The target is a lipocalin-like domain-containing protein from Pedobacter, possibly just one domain of it: MKKALLILFVAVASLTACKKDPEDKLQGRWNLTKAYFVESTNGTKTSEHNETYEKGDLYVVFDGNKISVYEDGELDDNGTFTATGNSITIKSNNGEEETNQLRWNSKKEFVITSEGTDVIGNTTYVYKSEMTFNKD

The starting binder is a 120-residue nanobody: QVQLQESGGGLVQPGGSLRLSCTASESIFSFYQMGWYRQISGKERELVARIQIFGRYTDYSDSVKGRFTITRDNTKNTVYLQMNSLKRGDTAVYYCNAMKIKDGKVIHIWGQGTQVTVSS

Predicted starting complex, target first:
Amino acid sequence: MKKALLILFVAVASLTACKKDPEDKLQGRWNLTKAYFVESTNGTKTSEHNETYEKGDLYVVFDGNKISVYEDGELDDNGTFTATGNSITIKSNNGEEETNQLRWNSKKEFVITSEGTDVIGNTTYVYKSEMTFNKD
Amino acid sequence: QVQLQESGGGLVQPGGSLRLSCTASESIFSFYQMGWYRQISGKERELVARIQIFGRYTDYSDSVKGRFTITRDNTKNTVYLQMNSLKRGDTAVYYCNAMKIKDGKVIHIWGQGTQVTVSS
């Protein structure tokens, strides 16, 4: 009994020490460094914009299950979040949830991507965004 | 459900100025692109100006570029359209728009509109 309990405790401790939840990887302060937006009409690109940001211009803070967005050092907005290895879900203060694709380029860089389609009459519009964040 | 309320429309002479405001009933924060559209009588609704999620990128139709300025204040859930050097051709109902991508589709939220009339 005592030997079996000791073995289980060591195994549990080893598993928890080697494992990181997606939310744990997001913890801390992350600077927006690049924003990329593309629009297409019927398969033809009609707009494309890149913008770069300096450290501190715009950043997000993940603290537990909370996310806060700062612009120029001022709190713009906040909410709660959950994540998987390839997605982030943010719950706004009005109770709406939004899930975006999450891609890790490294332990210190992730990208939030989204793509949406709008069809009006015979015209198909496609909107894409990529927002790159670097660990502070 | 988020609702958008426009204000600031009215009657103005050519060359005049107006400032439109759009306030959300709940948070419209950093995950929405915001914009102003207008509908000139007898025509389809058209983009006037838009501002991206974090307020750093703006885009304008050619007909208003240099005369109109869009800004947003996420702490007040408000987007603004400063309209200068107004022309008779700017007469329209102006609609506030919030746009996001959800589940692969574009979702639009519209205000009820505010009338701008440019007349001598």
């Amino acid at each position: 009994m005592k030997k079996a309990l000791l073995i289980l405790f060591v195994a549990v401790a080893s598993l928890t020490a080697c494992k990181k939840d997606p939310e744990d990887k997001l913890q801390g302060r992350w600077n927006l460094t690049k924003a990329y937006f593309v629009e297409s009409t019927n398969g033809t690109k009609t707009s494309e914009h890149n913008e770069t940001y300096e450290k501190g211009d715009l950043y997000v803070v993940f603290d537990g299950n909370k996310i806060s967005v700062y612009e120029d050092g001022e709190l713009d907005d906040n909410g709660t979040f959950t994540a998987t290895g390839n997605s982030i879900t943010i719950k706004s203060n009005n109770g709406e949830e939004e899930t975006n694709q999450l891609r890790w380029n490294s332990k210190k860089e992730f990208v939030i991507t989204s793509e949406g389609t709008d069809v009006i009459g015979n015209t198909t519009y496609v909107y894409k965004s990529e927002m790159t964040f670097n660990k502070d | 459900q988020v609702q958008l309320q426009e204000s600031g429309g009215g009657l103005v002479q050519p060359g005049g100025s107006l400032r439109l405001s759009c306030t959300a009933s709940e948070s419209i924060f950093s995950f929405y692109q915001m914009g102003w559209y207008r509908q000139i009588s007898g025509k389809e609704r058209e983009l006037v100006a838009r501002i991206q999620i974090f307020g750093r990128y703006t885009d304008y139709s050619d007909s208003v570029k240099g005369r109109f300025t869009i800004t947003r204040d996420n702490t007040k859930n408000t987007v603004y359209l400063q309209m200068n050097s107004l022309k008779r051709g700017d007469t329209a109902v102006y609609y506030c728009n919030a746009m996001k991508i959800k589940d692969g589709k574009v979702i639009h939220i519209w205000g009820q509109g505010t009338q701008v009339t440019v007349s001598s």

The site lies mostly on the target's strands and mixes hydrophobic side chains with many acidic ones. Numbering runs sequentially along each chain, not by an antibody scheme. All structures and binding outcomes here are computed, not measured. Each round mutates the template, the best binder so far.

The first round tries Ser30Asn + Phe54Gln + Gly104Phe. In the binder, Ser30 (CDR1) grazes the target, Phe54 (CDR2) rests on the target's Leu32, Leu58, Val69 and Met131, and Gly104 (CDR3) pairs backbones with its Thr117. Is this variant predicted to bind more strongly? No, far more weakly. The pose changes: Phe104 settles among target residues including Val60, Ile67 and Phe133, Gln54 hydrogen-bonds to the target's Asp72, and Asn30 finds no steady partner. The new packing apparently cannot replace the old arrangement.

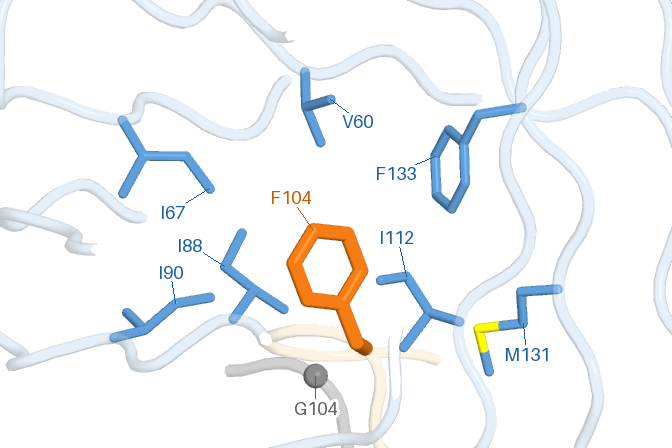
Gly104Phe near the target's Val60, Ile67 and Phe133, with the old binder overlaid on the new pose (old side chain gray, new orange, target residues blue). The close-ups each come from a single predicted structure, whose polar contacts are dashed; only those that persist from model to model count as bonds in the text.

The binder's Gly55, in CDR2, has no steady contact. True or false: Gly55Ala is predicted to cost some binding. False; it gains binding and becomes the template. The pose shifts, and Ala55 meets the target's Phe37 and Met131 while its backbone hydrogen-bonds to Tyr53. The methyl probably fills a small hydrophobic gap.

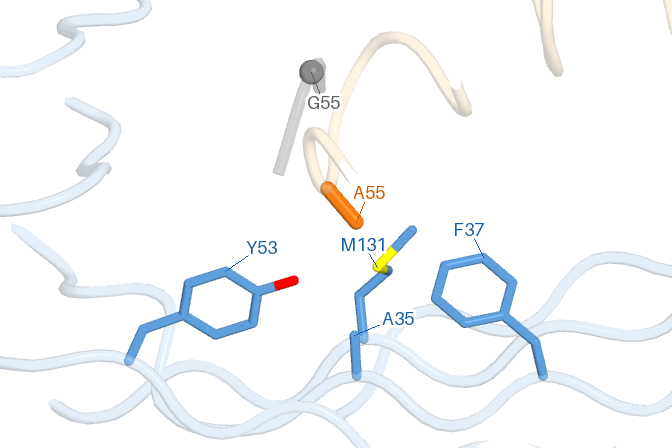
Gly55Ala by the target's Phe37, Tyr53 and Met131, with the old binder overlaid on the new pose.

Phe29Lys + Arg50Asp + Ala55Ile alters that alanine, a CDR1 ring lying on the target's Val69 and Asp77, and a CDR2 arginine salt-bridged to its Glu39. Would this be expected to mature affinity? No, it erodes affinity sharply. Lys29 hydrogen-bonds to the target's Asp76 backbone and Ile55 touches more residues, but Asp50 loses the bridge. Charge reversal and crowding at 55 are both plausible causes.

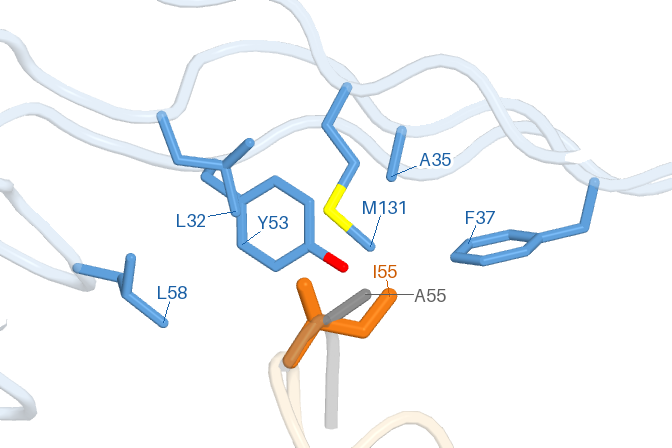
Ala55Ile among the target's Leu32, Phe37, Tyr53 and Met131.

Arg56Phe + Val106Leu replaces a CDR2 arginine bridging to the target's Glu71 and Asp72, and a CDR3 valine against its Gly116, Thr117, Asp118 and Tyr127. Does the modelled binder attach better than before? No, less well. Leu106 keeps the backbone bond to the target's Thr117, while Phe56 leans on its Tyr53. The lost salt bridges are the likelier cause.

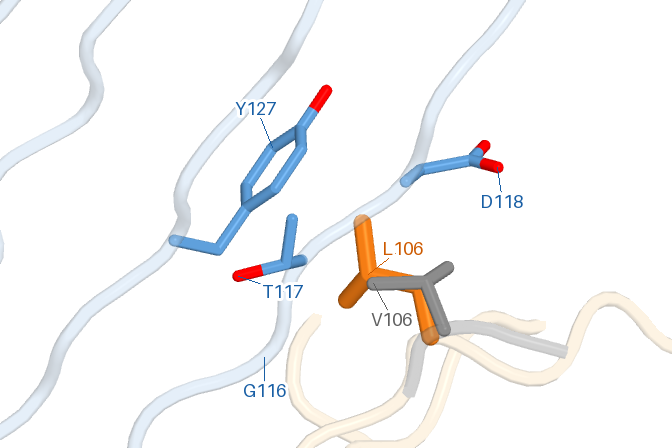
Val106Leu beside the target's Thr117, Asp118 and Tyr127.

With Ser30Gly + Arg50Asp + Tyr57Asn, the binder changes a serine brushing the target's Glu98, the arginine paired with Glu39, and a CDR2 tyrosine lying on His49 and Glu51. Is this a stronger or a weaker predicted candidate? Weaker, it seems. Gly30 remains marginal, Asp50 has no steady partner, and Asn57 only skims the surface. Losing either the bridge or the ring could be responsible.

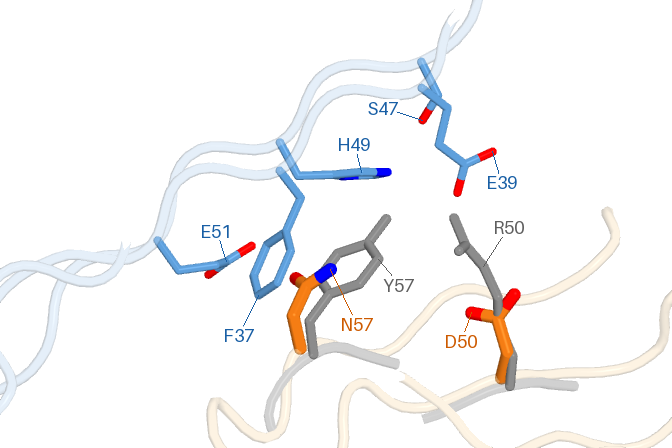
Tyr57Asn and Arg50Asp facing the target's Glu39, His49 and Glu51.

The binder's Lys105, in CDR3, hardly reaches the target's Gly116 and Thr117. Is Lys105Asp expected to hold on as well as before? Yes, just about as well, and the template stays. Asp105 is equally peripheral, which probably explains why reversing the charge matters so little.

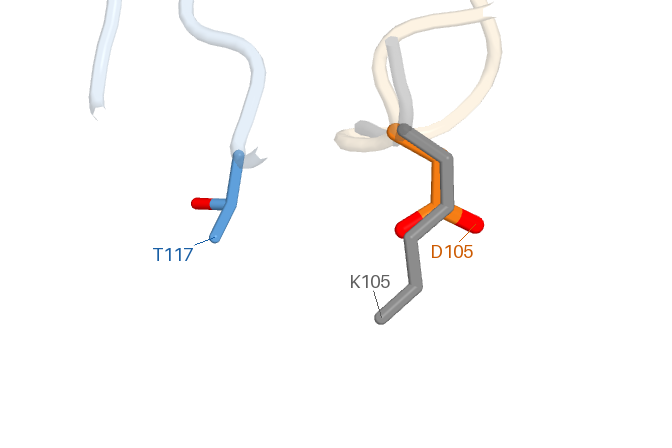
Lys105Asp next to the target's Thr117.

Ser27Trp + Gly104Tyr + Lys105Tyr puts rings in place of a CDR1 serine hydrogen-bonded to the target's Asp77, the glycine paired with its Thr117, and that peripheral lysine. Is binding predicted to strengthen? No, it appears weaker. Both bonds survive, Trp27 adds packing on Asp77, Tyr104 hydrogen-bonds to the target's Gln101, and Tyr105 stays marginal. These contacts do not explain the decline.

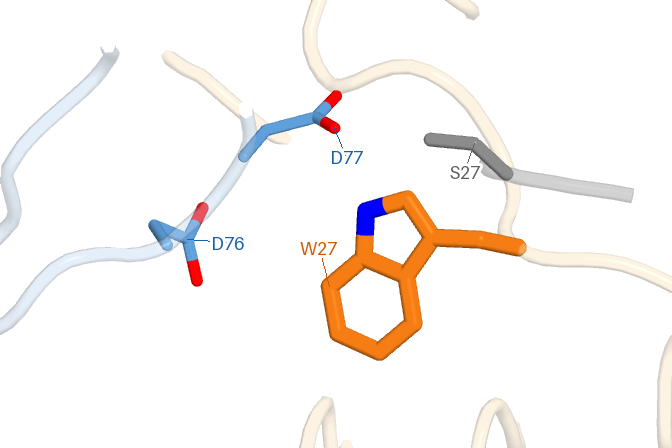
Ser27Trp beside the target's Asp76 and Asp77.

Ala55Ser + Tyr57Pro changes the alanine on the target's Phe37 and Met131 and the tyrosine on its His49 and Glu51. True or false: the model has this costing some binding. False; binding is retained, and the template stands. In a shifted pose, Ser55 hydrogen-bonds to the target's Glu71, and Pro57 covers its Phe37, His49 and Glu51. The new contacts seem to balance the old.

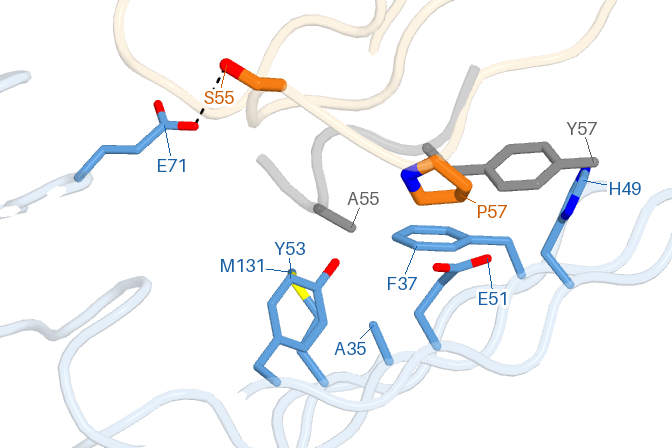
Tyr57Pro and Ala55Ser near the target's Phe37, His49, Glu51 and Glu71.

Phe29Lys + Tyr32Arg swaps out two CDR1 rings, the first on the target's Val69 and Asp77, the second on its Phe37 and Tyr127. Would predicted affinity mature? No, it stays flat. The pose shifts, with Lys29 bonding to the target's Asp76 backbone and Arg32 reaching its Glu98, Ser114 and Tyr127. On this acidic surface, positive side chains may repay lost aromatic packing.

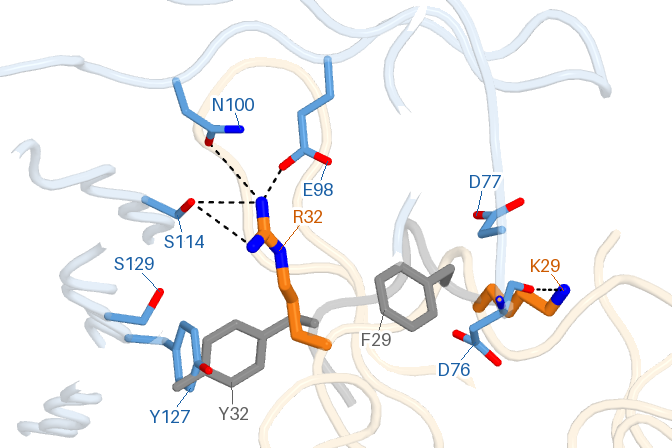
Tyr32Arg and Phe29Lys near the target's Asp76, Glu98, Ser114 and Tyr127.

Phe29Arg + Phe54Ile + His108Tyr alters the same Phe29, the ring in the target's hydrophobic cluster around Leu58 and Met131, and a CDR3 histidine bonded to its Asp118. Is the binder computed to attach better? No, about as before. Arg29 bridges to the target's Glu71 and Asp76, and Tyr108 bonds to its Asp118 and Tyr127, but Ile54 keeps only Met131. Polar gains may offset the reduced packing.

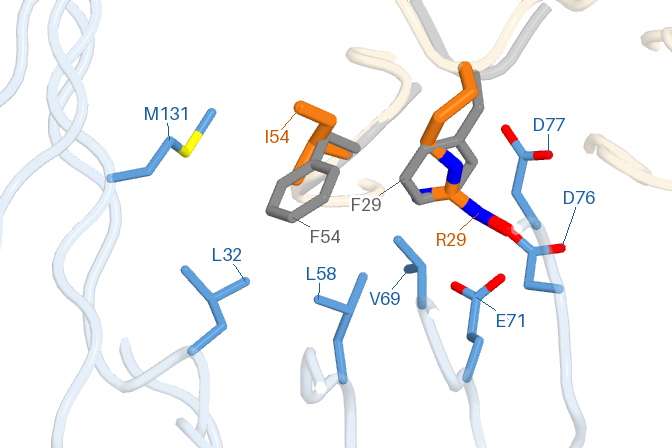
Phe29Arg and Phe54Ile near the target's Glu71, Asp76 and Met131.

Ser30Asn + Gly104Asn + Val106Ala changes the serine skimming the target's Glu98 and both CDR3 residues that pair backbones with its Thr117. Does that make a stronger or a weaker candidate in the model? Stronger, it seems, and all three enter the template. Asn30 bonds to the target's Ile90 backbone and lies against its Glu98, while Asn104 and Ala106 preserve the pairing. The binder's Phe29 also gains packing, and its framework Arg72 bridges to the target's Asp76. Firmer CDR1 anchoring may help, though no mutation can be credited alone.

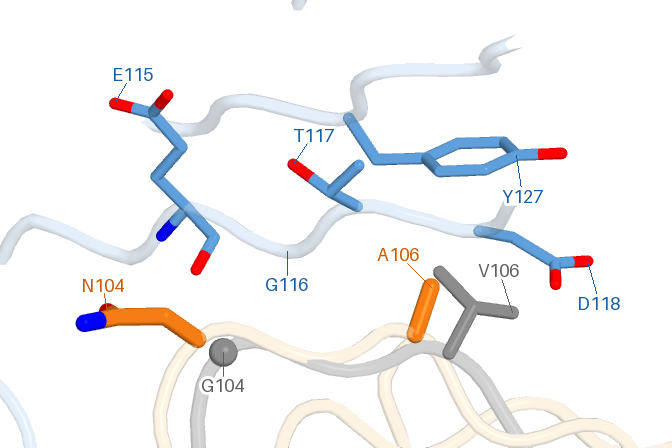
Val106Ala and Gly104Asn along the target's Gly116, Thr117 and Tyr127.

The binder's Phe54 now sits against the target's Val60, Val69 and Phe133. Is Phe54Asn predicted to hold on as well? No, it holds on less well. Asn54 only grazes the cluster, and a small polar amide is probably a poor filler for this oily hollow.

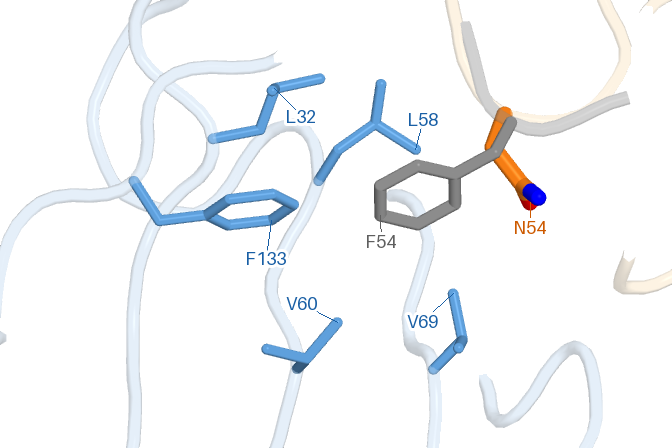
Phe54Asn among the target's Leu58, Val60, Val69 and Phe133.

Ala55Ile + Met99Val replaces the alanine on the target's Phe37 and a CDR3 methionine on its Tyr127. Is the variant expected to bind more strongly? No, much more weakly. Ile55 spreads onto the target's Ala35, Tyr53 and Met131, but Val99 loses contact and CDR1 gives up some recent gains. Both Ile55 variants fare badly, suggesting crowding, although neither isolates it.

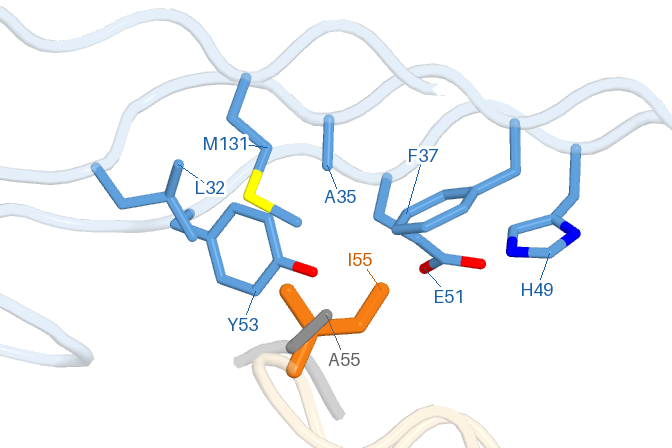
Ala55Ile beside the target's Ala35, Phe37, Tyr53 and Met131.

The binder's Arg56 lies on the target's Leu58 and bridges to its Glu71 and Asp72. True or false: Arg56Met costs predicted binding. True, a great deal is lost. Met56 touches Glu71 without pairing charges, and some CDR1 contacts also disappear. Together with the Phe56 variant, this suggests that the acidic patch needs a positive partner.

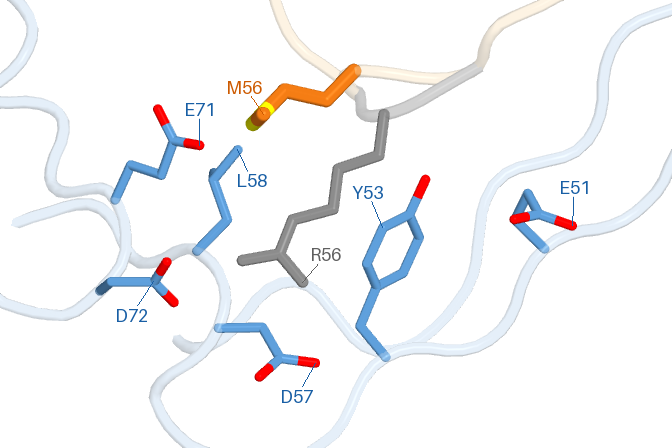
Arg56Met near the target's Leu58, Glu71 and Asp72.

Gln33Phe + Tyr57Phe changes a CDR1 glutamine just short of the target's Glu39 and the tyrosine on its His49 and Glu51. Would this count as affinity maturation in the model? Yes, affinity improves, and the pair joins the template. Phe33 meets the target's Tyr127, Phe57 adds its Phe37, and the binder's Asp59 gains a hydrogen bond to the target's His49. Broader ring-to-ring packing is a likely reason.

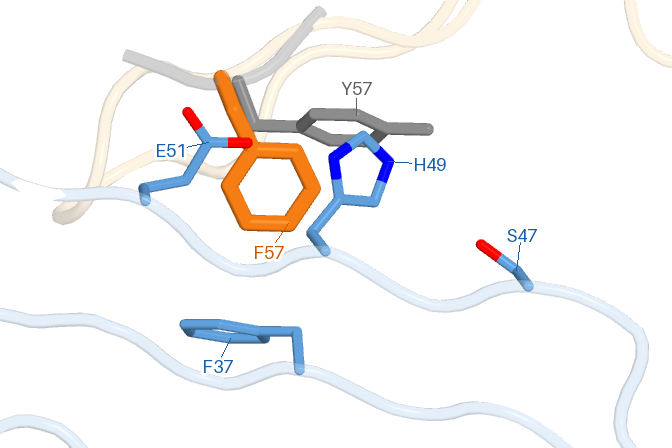
Tyr57Phe by the target's Phe37, His49 and Glu51.

In Tyr32Asn + Phe33Tyr + Gln52Ile, the outgoing Tyr32 covers the target's Phe37, Tyr127 and Ser129, Phe33 touches its Tyr127, and Gln52 (CDR2) its Phe37. Is the binder predicted to attach better? No, far less well. Tyr33 and Ile52 keep those partners, but Asn32 merely brushes the target's Ser114, and the binder's Phe54 and Phe57 lose some packing. Shortening residue 32 is the leading suspect, since the longer arginine was tolerated.

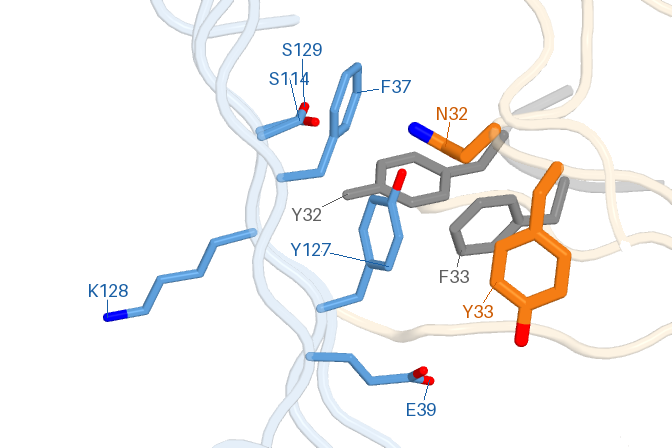
Tyr32Asn and Phe33Tyr near the target's Phe37, Ser114 and Tyr127.

Phe33Ile alone changes the ring touching the target's Tyr127. Is the expected result a stronger or a weaker candidate? Weaker, it seems. Ile33 finds no steady contact, so hydrophobicity without the ring's reach appears insufficient.

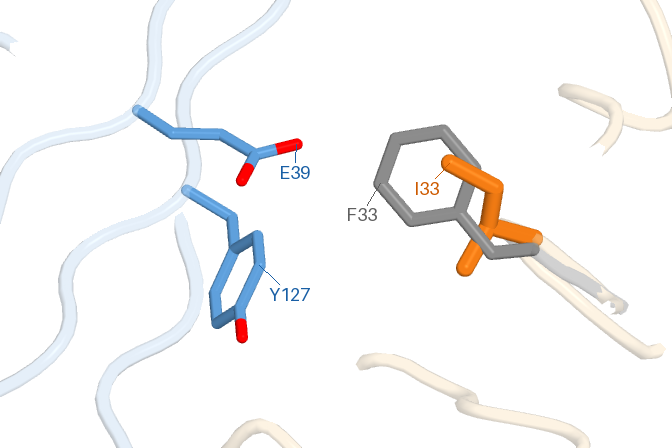
Phe33Ile near the target's Glu39 and Tyr127.

Phe57Asp + Lys100Tyr replaces the ring on the target's Phe37, His49 and Glu51 and a CDR3 lysine bridged to its Glu96. Does the modelled binder still hold on as well? No, far less well. Asp57 keeps those neighbours and bonds to His49, but brings negative charge close to Glu51, while Tyr100 has no steady partner. Repulsion and the lost bridge may both contribute.

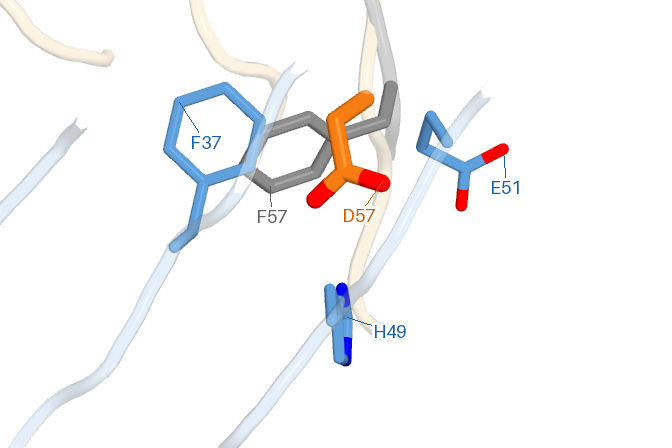
Phe57Asp against the target's Phe37, His49 and Glu51.

The best design carries Ser30Asn + Gln33Phe + Gly55Ala + Tyr57Phe + Gly104Asn + Val106Ala, and is predicted, with a confidently modelled interface, to bind far better than the start: QVQLQESGGGLVQPGGSLRLSCTASESIFNFYFMGWYRQISGKERELVARIQIFARFTDYSDSVKGRFTITRDNTKNTVYLQMNSLKRGDTAVYYCNAMKIKDNKAIHIWGQGTQVTVSS

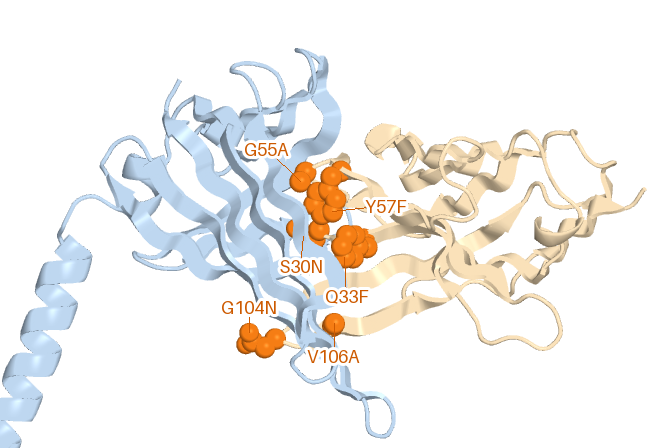
The whole final complex, with the target pale blue, the binder pale orange and side chains that differ from the start as orange spheres.

What, then, does this target want from a binder? The predictions favor hydrophobic packing flanked by positive charge. Binder position 54 suits phenylalanine, filling the target's hollow around Val60, Val69 and Phe133. Phenylalanines at 33 and 57 and a long side chain at 32 cover the target's Tyr127 and Phe37, while 55 does best small, as alanine. Arginine at 56, facing the target's Glu71, is the best-supported charge. Arg50 and Lys100, opposite its Glu39 and Glu96, also look worth keeping, though they were changed only in combinations.

The favored binder also keeps Asn30 against the target's Ile90 backbone, and Asn104 and Ala106 paired with its Thr117. Position 29 tolerates a ring or, in some combinations, a positive side chain, and 105 accepts either charge. The predictions discourage polar amides at 54, neutral replacements at 56 and isoleucine at 33, and, less certainly, bulk at 55 or 104 and acids at 50 or 57. Extra contacts alone do not ensure better predicted binding.